Designing a nanobody against ribonuclease VapC

The target is ribonuclease VapC from Microcella: MIVVDASVLVALVSGSAEEVGRAAAALEEEPHWVVPEHTMIECVSAMRSMTLRGAMRTGRLADDVQQLVDLHLDVWPTEPLLGRVIALMQNVSAFDAAYLALAEELSAPFVTLDRRLASVPGIRCTVRVPGADDLSPSPRR

The starting nanobody, numbered sequentially along its chain: QVQLVESGGGLVQAEGSLRLSCLVSGDLSSSFLMGWYRQAPGKQREFVARIIRRGGTRYADSVRGRFTISKDNSKKTLYLQMGSLQPEDTAVYYCRLIDEGMYWGQGTQVTVSS

Backbone model:
């Protein structure tokens, strides 16, 4: 199983051809895709932001949300993870910490397009970034 | 462009079996996702099964143990072997492929009578 970041899911359903290809490559490693319970709304929020800045047509949003639902994600509760989320929040947002904590709990890789998450101090899971060997990691603030 | 053509649907008695095929034509990228979906009248489309390039599979709970997804790369064909069919399995079955684009077949009707 793999824990999948919203960035990968949004790229898959709403991205350019290159972004879809990178996301598909990440997801084909394992057929069991797992997410924390906030992920669907996070994806919808990201898609809305894309429409507001002109990166996606407004008429496409409902169809892309349906494509996201069609992915058949295994959704996990976050309440049991909160202690670990709090411990990780010094270096990442609470939303990102939920993905990392879930990946640790399941002993599963975490897949993301955010290179900064690959170098978070103190994580106890493998983080995979599709195409990371093509780019030098850099902290973003 | 990729095209997907489903076949093998039809009318079958309850507890019967069918094998669906999805012929893939066109240029595939090196990374792609394939699966089967279904839509019963008046219902939302639902996931049935997926297979990854290396052969790993995932099934919806409602079909686990009764259905088997497989592929033959030399024939560019995705299969769904459906066993122990029930009237609730009646739906249009769709093949889906995701690579650098997102593709659906036109669907094949499966009807299970009691």
């Amino acid at each position: 199983m793999i824990v999948v970041d919203a960035s990968v899911l949004v790229a898959l359903v709403s991205g350019s051809a290159e972004e879809v290809g990178r996301a598909a490559a990440a997801l084909e490693e394992e057929p069991h895709w797992v997410v924390p319970e906030h992920t669907m709304i996070e994806c919808v929020s990201a898609m809305r932001s894309m429409t507001l800045r002109g990166a996606m047509r407004t008429g496409r949003l409902a169809d892309d949300v349906q494509q996201l639902v069609d992915l058949h994600l295994d959704v996990w509760p976050t309440e049991p993870l909160l202690g670990r989320v709090i411990a990780l929040m010094q270096n990442v947002s609470a939303f990102d910490a939920a993905y990392l904590a879930l990946a640790e709990e399941l002993s599963a890789p975490f897949v993301t397009l955010d290179r900064r998450l690959a170098s978070v101090p103190g994580i106890r899971c493998t983080v995979r970034v599709p195409g990371a060997d093509d780019l030098s990691p850099s902290p973003r603030r | 462009q990729v095209q997907l053509v489903e076949s093998g649907g039809g009318l079958v008695q309850a507890e019967g079996s069918l094998r669906l095929s999805c012929l893939v034509s066109g240029d595939l990228s090196s990374s792609f996702l394939m699966g089967w979906y279904r839509q019963a009248p008046g219902k939302q489309r639902e996931f049935v099964a997926r297979i990854i390039r290396r052969g790993g599979t995932r099934y919806a709970d409602s079909v686990r143990g009764r259905f088997t997804i497989s592929k033959d790369n030399s024939k560019k064909t995705l299969y769904l072997q459906m066993g122990s069919l029930q009237p609730e399995d009646t739906a249009v079955y769709y093949c889906r492929l995701i690579d650098e684009g997102m593709y659906w077949g036109q669907g094949t009707q499966v009807t299970v009578s009691s």

All structures and effects on binding here are predictions computed from a model of the interface, and none is measured.

Trial 1. The starting design is the first baseline, and its CDR3 takes two replacements, Ile98 to Leu and Met102 to Asp. Binding-wise, the variant is predicted to be essentially unchanged. Position 98 leaves target Leu12 and only grazes Gln67 and Leu71, while position 102 keeps target Gln67 but loses Leu12 and Val13. The pose shifts, and binder Phe32 settles against target Leu12, Ala24 and Leu27, perhaps compensating. Neither replacement is kept.

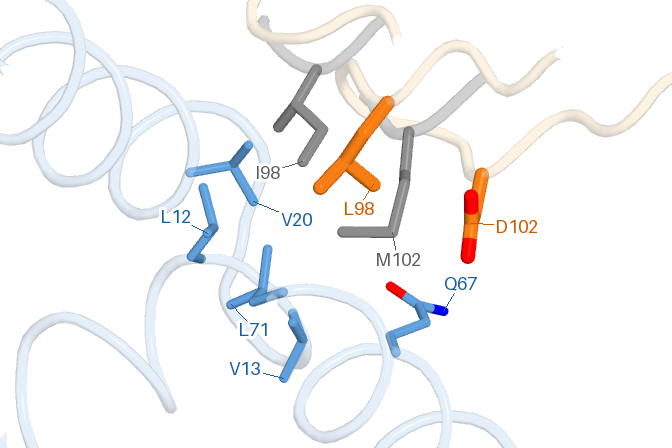
Ile98 to Leu and Met102 to Asp near target Leu12, Val13, Gln67 and Leu71, with old side chains gray, new ones orange and target residues blue. Each close-up shows one of several predicted models, with close polar atoms joined by dashes; some don't hold up in repeat predictions, and the text doesn't count them.

Trial 2. In CDR2, the replacement is Ile52 to Phe. Versus the baseline, it is predicted to bind worse. Isoleucine lies along the target from Glu28 to Pro31; the ring loses Glu29 and reaches Leu27 and Trp33. Added reach does not ensure a better fit, and a rigid ring may be too bulky here. Ile52 stays.

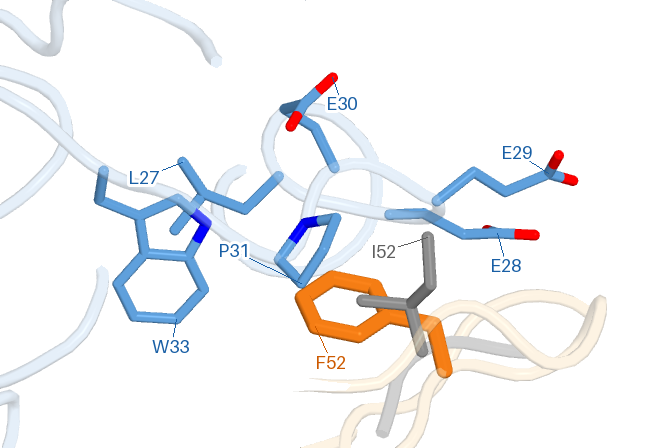
Ile52 to Phe beside target Leu27 to Pro31 and Trp33.

Trial 3. CDR1 takes Leu33 to Asp. All told, the variant is expected to bind far more weakly. Leucine rests against target Ala24, Leu27, Glu28 and Trp33, whereas aspartate touches only Trp33. The likely cost is a negative charge on a largely nonpolar patch, close to an acidic residue. Leu33 stays.

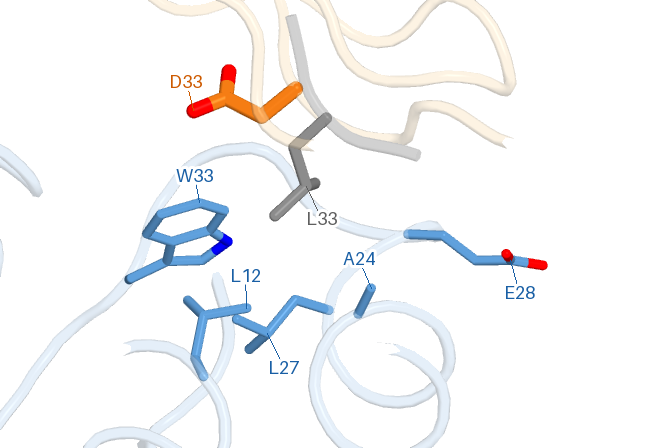
Leu33 to Asp near target Ala24, Leu27, Glu28 and Trp33.

Trial 4. In CDR2, we examine Arg50 to Asn. Predicted binding is severely impaired. Arginine hydrogen-bonds to the backbone of target Pro31, Leu71 and His72 and lies against Pro31 and Trp33. With asparagine, the nanobody cannot be placed reliably. Asparagine also donates hydrogen bonds, but is probably too short to bridge these separate stretches of chain. Arg50 stays.

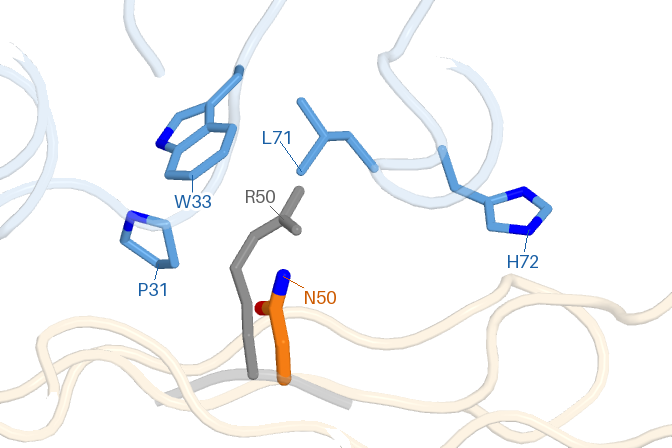
Arg50 to Asn near target Pro31, Trp33, Leu71 and His72.

Trial 5. The CDR1 replacement is Leu33 to Tyr. Versus the baseline, it binds about equally well in the model. Of leucine's target partners, tyrosine keeps only Trp33. Binder Phe32 takes up target Leu12, Ala24 and Leu27, while binder Ser31 loses Ala25 and its hydrogen bond to Glu28. Gains and losses appear to cancel, and the baseline stands.

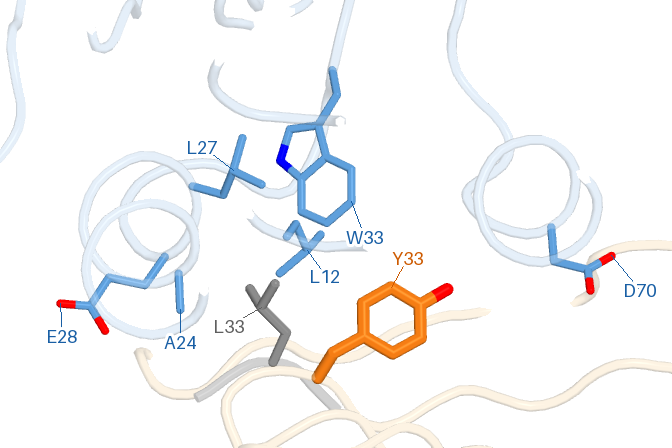
Leu33 to Tyr among target Leu12, Ala24, Leu27, Glu28 and Trp33.

Trial 6. CDR2 takes Arg53 to Asp. All told, the variant is predicted to bind much more weakly. Arginine forms a salt bridge with target Glu28, which aspartate hardly reaches. Reversing the charge presumably turns attraction into repulsion beside the target's acidic run of Glu28, Glu29 and Glu30. Arg53 stays.

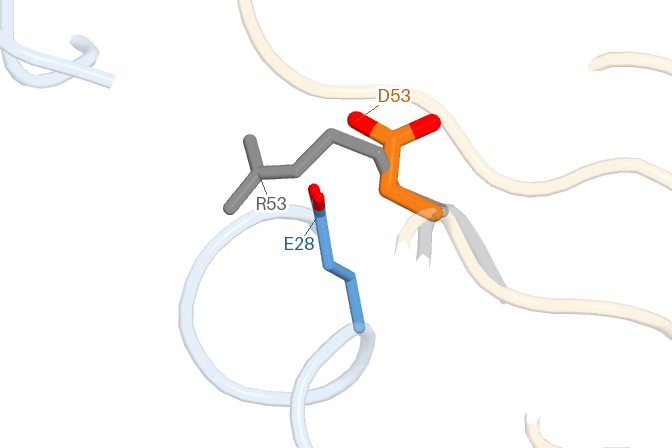
Arg53 to Asp beside target Glu28.

Trial 7. Also in CDR2, we examine Arg58 to Tyr. Binding-wise, the variant is predicted to be improved. Both side chains lie against target Pro31 and His32, and tyrosine gives up arginine's hydrogen bond to His32 in this model. The contacts alone do not explain the gain, though aromatic rings often sit well against proline and histidine. Tyr58 joins the baseline.

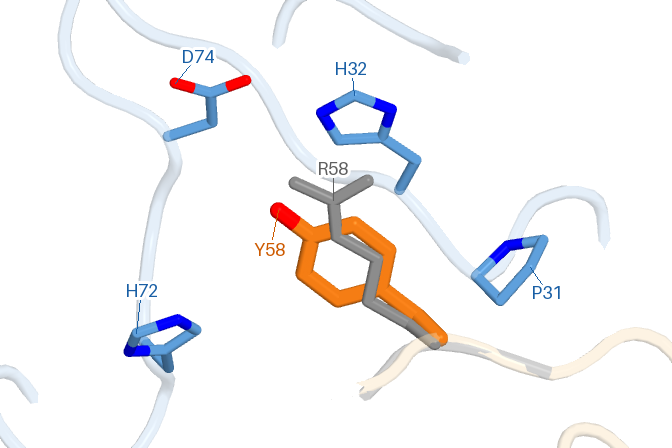
Arg58 to Tyr near target Pro31, His32, His72 and Asp74.

Trial 8. The next CDR2 replacement is Arg50 to Thr. Versus the baseline, it is expected to bind far worse. Arginine still holds the backbone of target Pro31, Leu71 and His72, whereas threonine yields no dependable pose. As with asparagine, a small polar group seems unable to replace a long, charged donor. Arg50 stays.

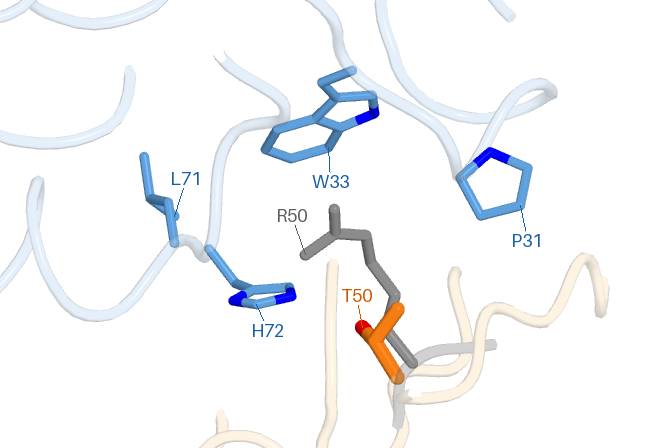
Arg50 to Thr near target Pro31, Trp33, Leu71 and His72.

Trial 9. CDR2 takes Ile52 to Leu. All told, the modelled variant binds no differently. Both isomers touch target Glu28, Glu30 and Pro31, suggesting that the site accepts either shape at this size. Binder Phe32 again moves onto the target as binder Ser31 leaves, without net benefit. The baseline stands.

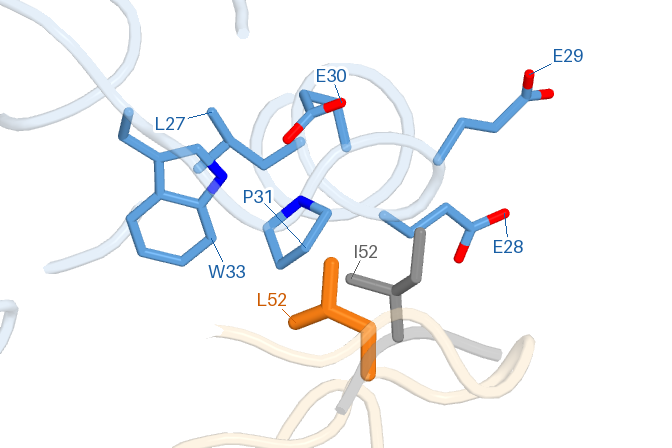
Ile52 to Leu beside target Glu28, Glu30 and Pro31.

Trial 10. In CDR3, we examine Met102 to Thr. Predicted binding is about the same. Methionine touches target Leu12, Val13 and Gln67; threonine keeps only Gln67, but adds a hydrogen bond to it. Either that bond offsets the lost nonpolar contact, or this position contributes little. Met102 stays.

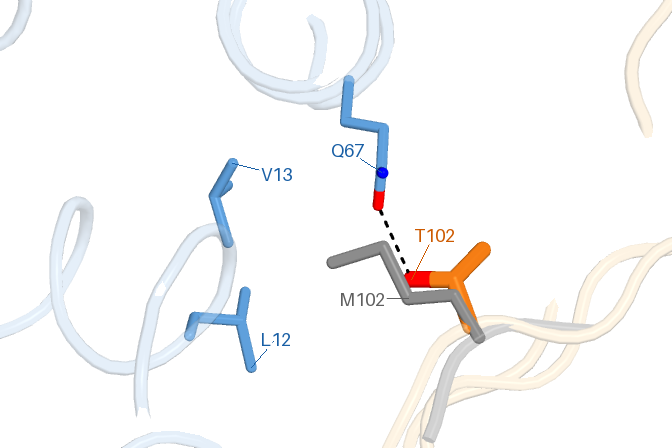
Met102 to Thr near target Leu12, Val13 and Gln67.

Trial 11. Leu33 to Tyr returns in CDR1, now alongside binder Tyr58. Versus the baseline, it is predicted to bind better. Tyrosine again keeps only target Trp33, while binder Phe32 covers Leu12, Ala24 and Leu27. Binder Ser31 loses its contacts, and binder Arg50 loses its bond to target His72. The rearrangement resembles trial 5, so the contacts do not explain the different outcome; a replacement's value can depend on the rest of the design. Tyr33 joins the baseline.

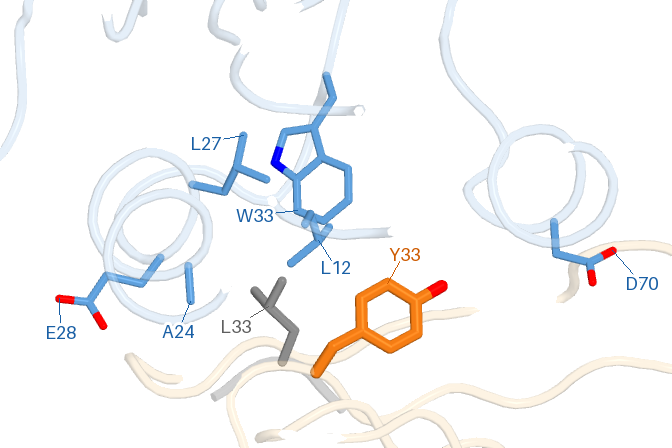
Leu33 to Tyr among target Leu12, Ala24, Leu27, Glu28 and Trp33.

Trial 12. CDR3 takes Met102 to Asp, this time alone. All told, the variant is expected to bind about as strongly. Aspartate loses target Val13 and keeps Gln67. With threonine also tolerated, methionine's nonpolar contacts look dispensable. The baseline stands.

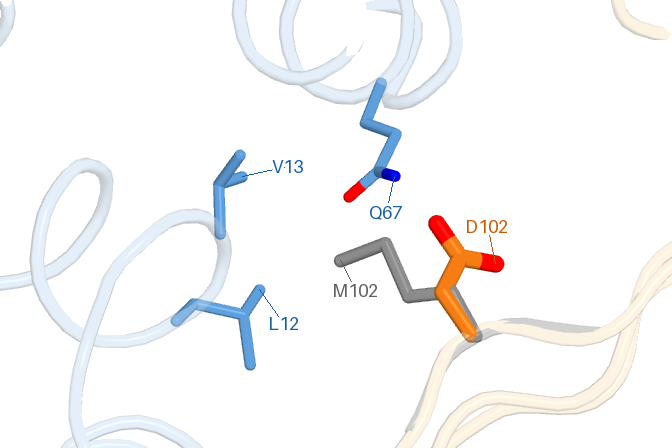
Met102 to Asp near target Leu12, Val13 and Gln67.

Trial 13. In CDR2, we examine Arg53 to Lys. Binding-wise, the modelled variant is unchanged. Lysine touches target Glu28 without forming arginine's salt bridge. Set beside the aspartate result, this suggests that a long, positive side chain matters more than the exact pairing. Arg53 stays.

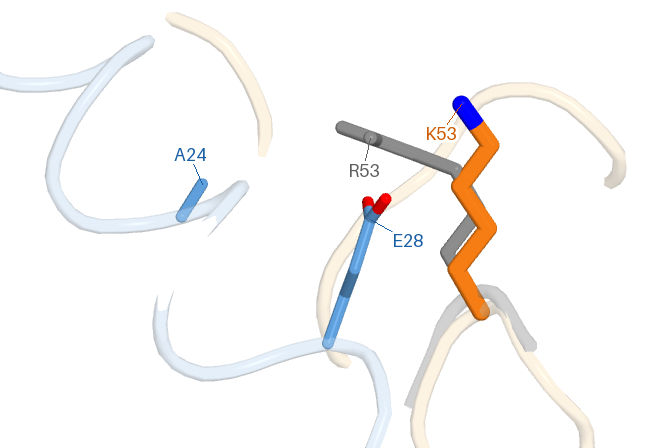
Arg53 to Lys near target Ala24 and Glu28.

Trial 14. The CDR2 replacement is Arg50 to Phe. Versus the baseline, it is predicted to bind far worse. Arginine here bonds to the backbone of target Pro31 and Leu71 and touches Trp33; with phenylalanine, the placement becomes uncertain. The ring offers bulk but no hydrogen-bond donor, so size alone appears insufficient. Arg50 stays.

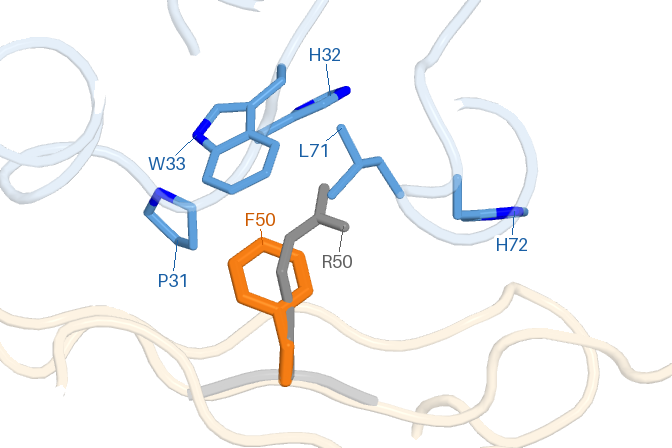
Arg50 to Phe, laid onto the earlier design's pose, near target Pro31, Trp33 and Leu71.

Trial 15. At the same position, we examine Arg50 to Met. All told, the variant is expected to bind much more weakly. Again no trustworthy pose emerges. Methionine mimics arginine's flexible stem but lacks its guanidinium tip, so all the variants here point to a need for both reach and hydrogen bonding to the target backbone. Arg50 stays.

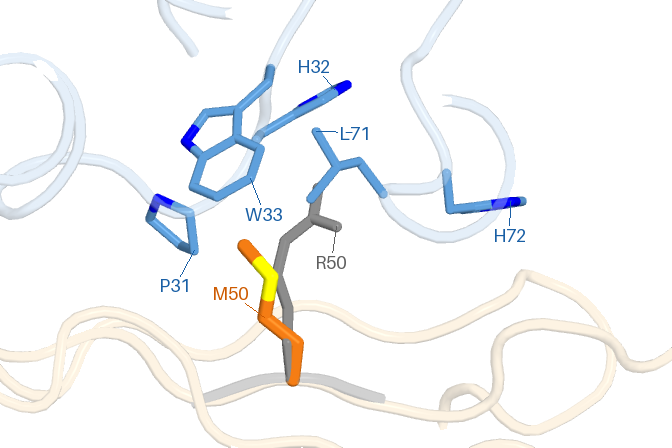
Arg50 to Met, laid onto the earlier design's pose, near target Pro31, Trp33 and Leu71.

Trial 16. Gly56 to Ile in CDR2 comes together with Met102 to Asp in CDR3. Predicted binding is greatly impaired. Glycine only brushes target Pro31, whereas isoleucine meets Glu29 and Pro31; aspartate again keeps only Gln67. Asp102 alone is neutral on this baseline in trial 12, which implicates Ile56, alone or in combination. The added contacts do not explain the loss, but a branched side chain may strain a turn that glycine allows. Neither replacement is kept.

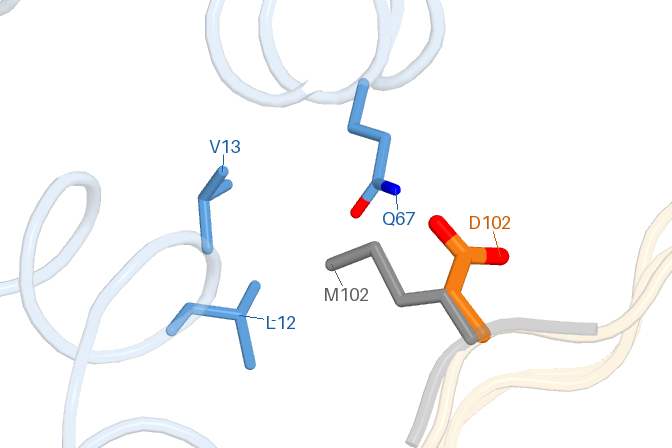
Met102 to Asp near target Leu12, Val13 and Gln67.

Trial 17. CDR2 takes both Ile52 to Leu and Arg54 to Lys. Versus the baseline, the pair is predicted to bind better. Leucine keeps target Glu28 and Pro31, trading Glu29 and Glu30 for Trp33, a plausible nonpolar partner. Lysine still touches target Glu28 and Glu29, but of arginine's salt bridges keeps only the one to Glu29. Leu52 alone is neutral on an earlier baseline and Lys54 is untested alone, so the credit belongs to the pair. Both join the baseline.

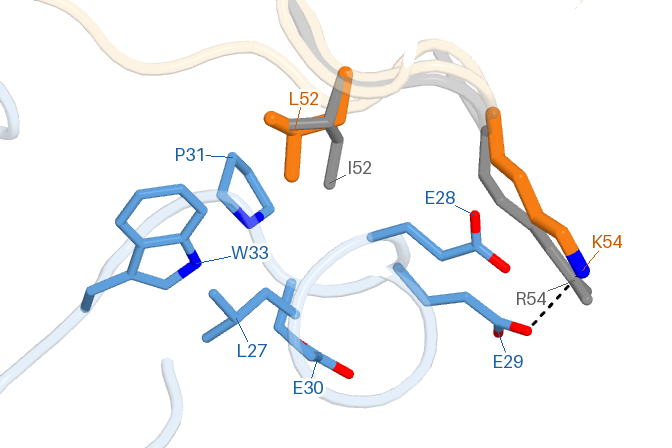
Ile52 to Leu and Arg54 to Lys beside target Glu28, Glu29, Pro31 and Trp33.

Trial 18. Phe32 to His in CDR1 comes together with Tyr58 to Phe in CDR2. All told, the variant is expected to bind far more weakly. Histidine abandons target Leu12, Leu27 and Trp33, touching Ala24 and Ala25 and hydrogen-bonding to Glu28. Phe58 keeps target Pro31 and His32 and adds His72, but loses the hydrogen bond that tyrosine makes to His32 in this baseline. Uncovering the nonpolar patch is a plausible cause, although the two effects cannot be separated. Neither replacement is kept.

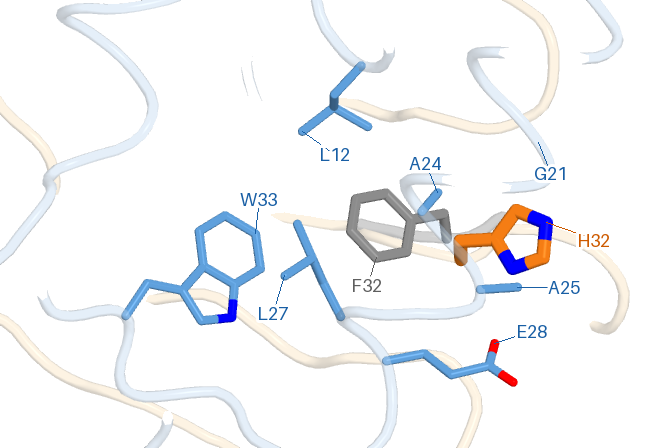
Phe32 to His near target Leu12, Ala24, Ala25, Leu27, Glu28 and Trp33.

The best design comes from trial 17 and carries Tyr33, Leu52, Lys54 and Tyr58. It is predicted to bind far better than the start, with a confidently modelled interface.

Its sequence is: QVQLVESGGGLVQAEGSLRLSCLVSGDLSSSFYMGWYRQAPGKQREFVARILRKGGTYYADSVRGRFTISKDNSKKTLYLQMGSLQPEDTAVYYCRLIDEGMYWGQGTQVTVSS

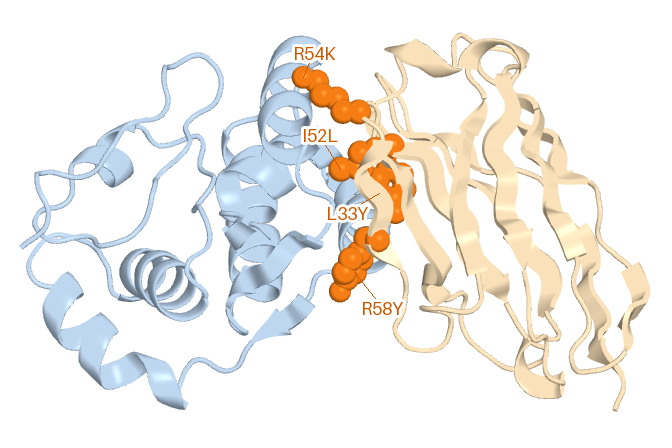
The final complex, with the target pale blue, the binder pale orange and side chains that differ from the start as orange spheres.

For this target, the predictions favor arginine at binder position 50 above all, reaching the backbone of target Pro31 and Leu71. They favor aromatic residues at 32 and 33, covering target Leu12, Ala24, Leu27 and Trp33, and tyrosine at 58 against target Pro31 and His32. Facing target Glu28 and Glu29, they favor positive side chains at 53 and 54 and a medium aliphatic one at 52, best as Leu52 with Lys54. Binder Tyr37, Arg45 and Trp104 meet target Asp70, and binder Phe47 meets His72, though these framework positions go untested. Position 102 tolerates small polar or acidic residues.

The predictions argue against short or nonpolar substitutes for Arg50, aspartate at 33 or 53, and phenylalanine at 52. Less certainly, they also discourage a bulky residue at 56 and the combination of His32 with Phe58.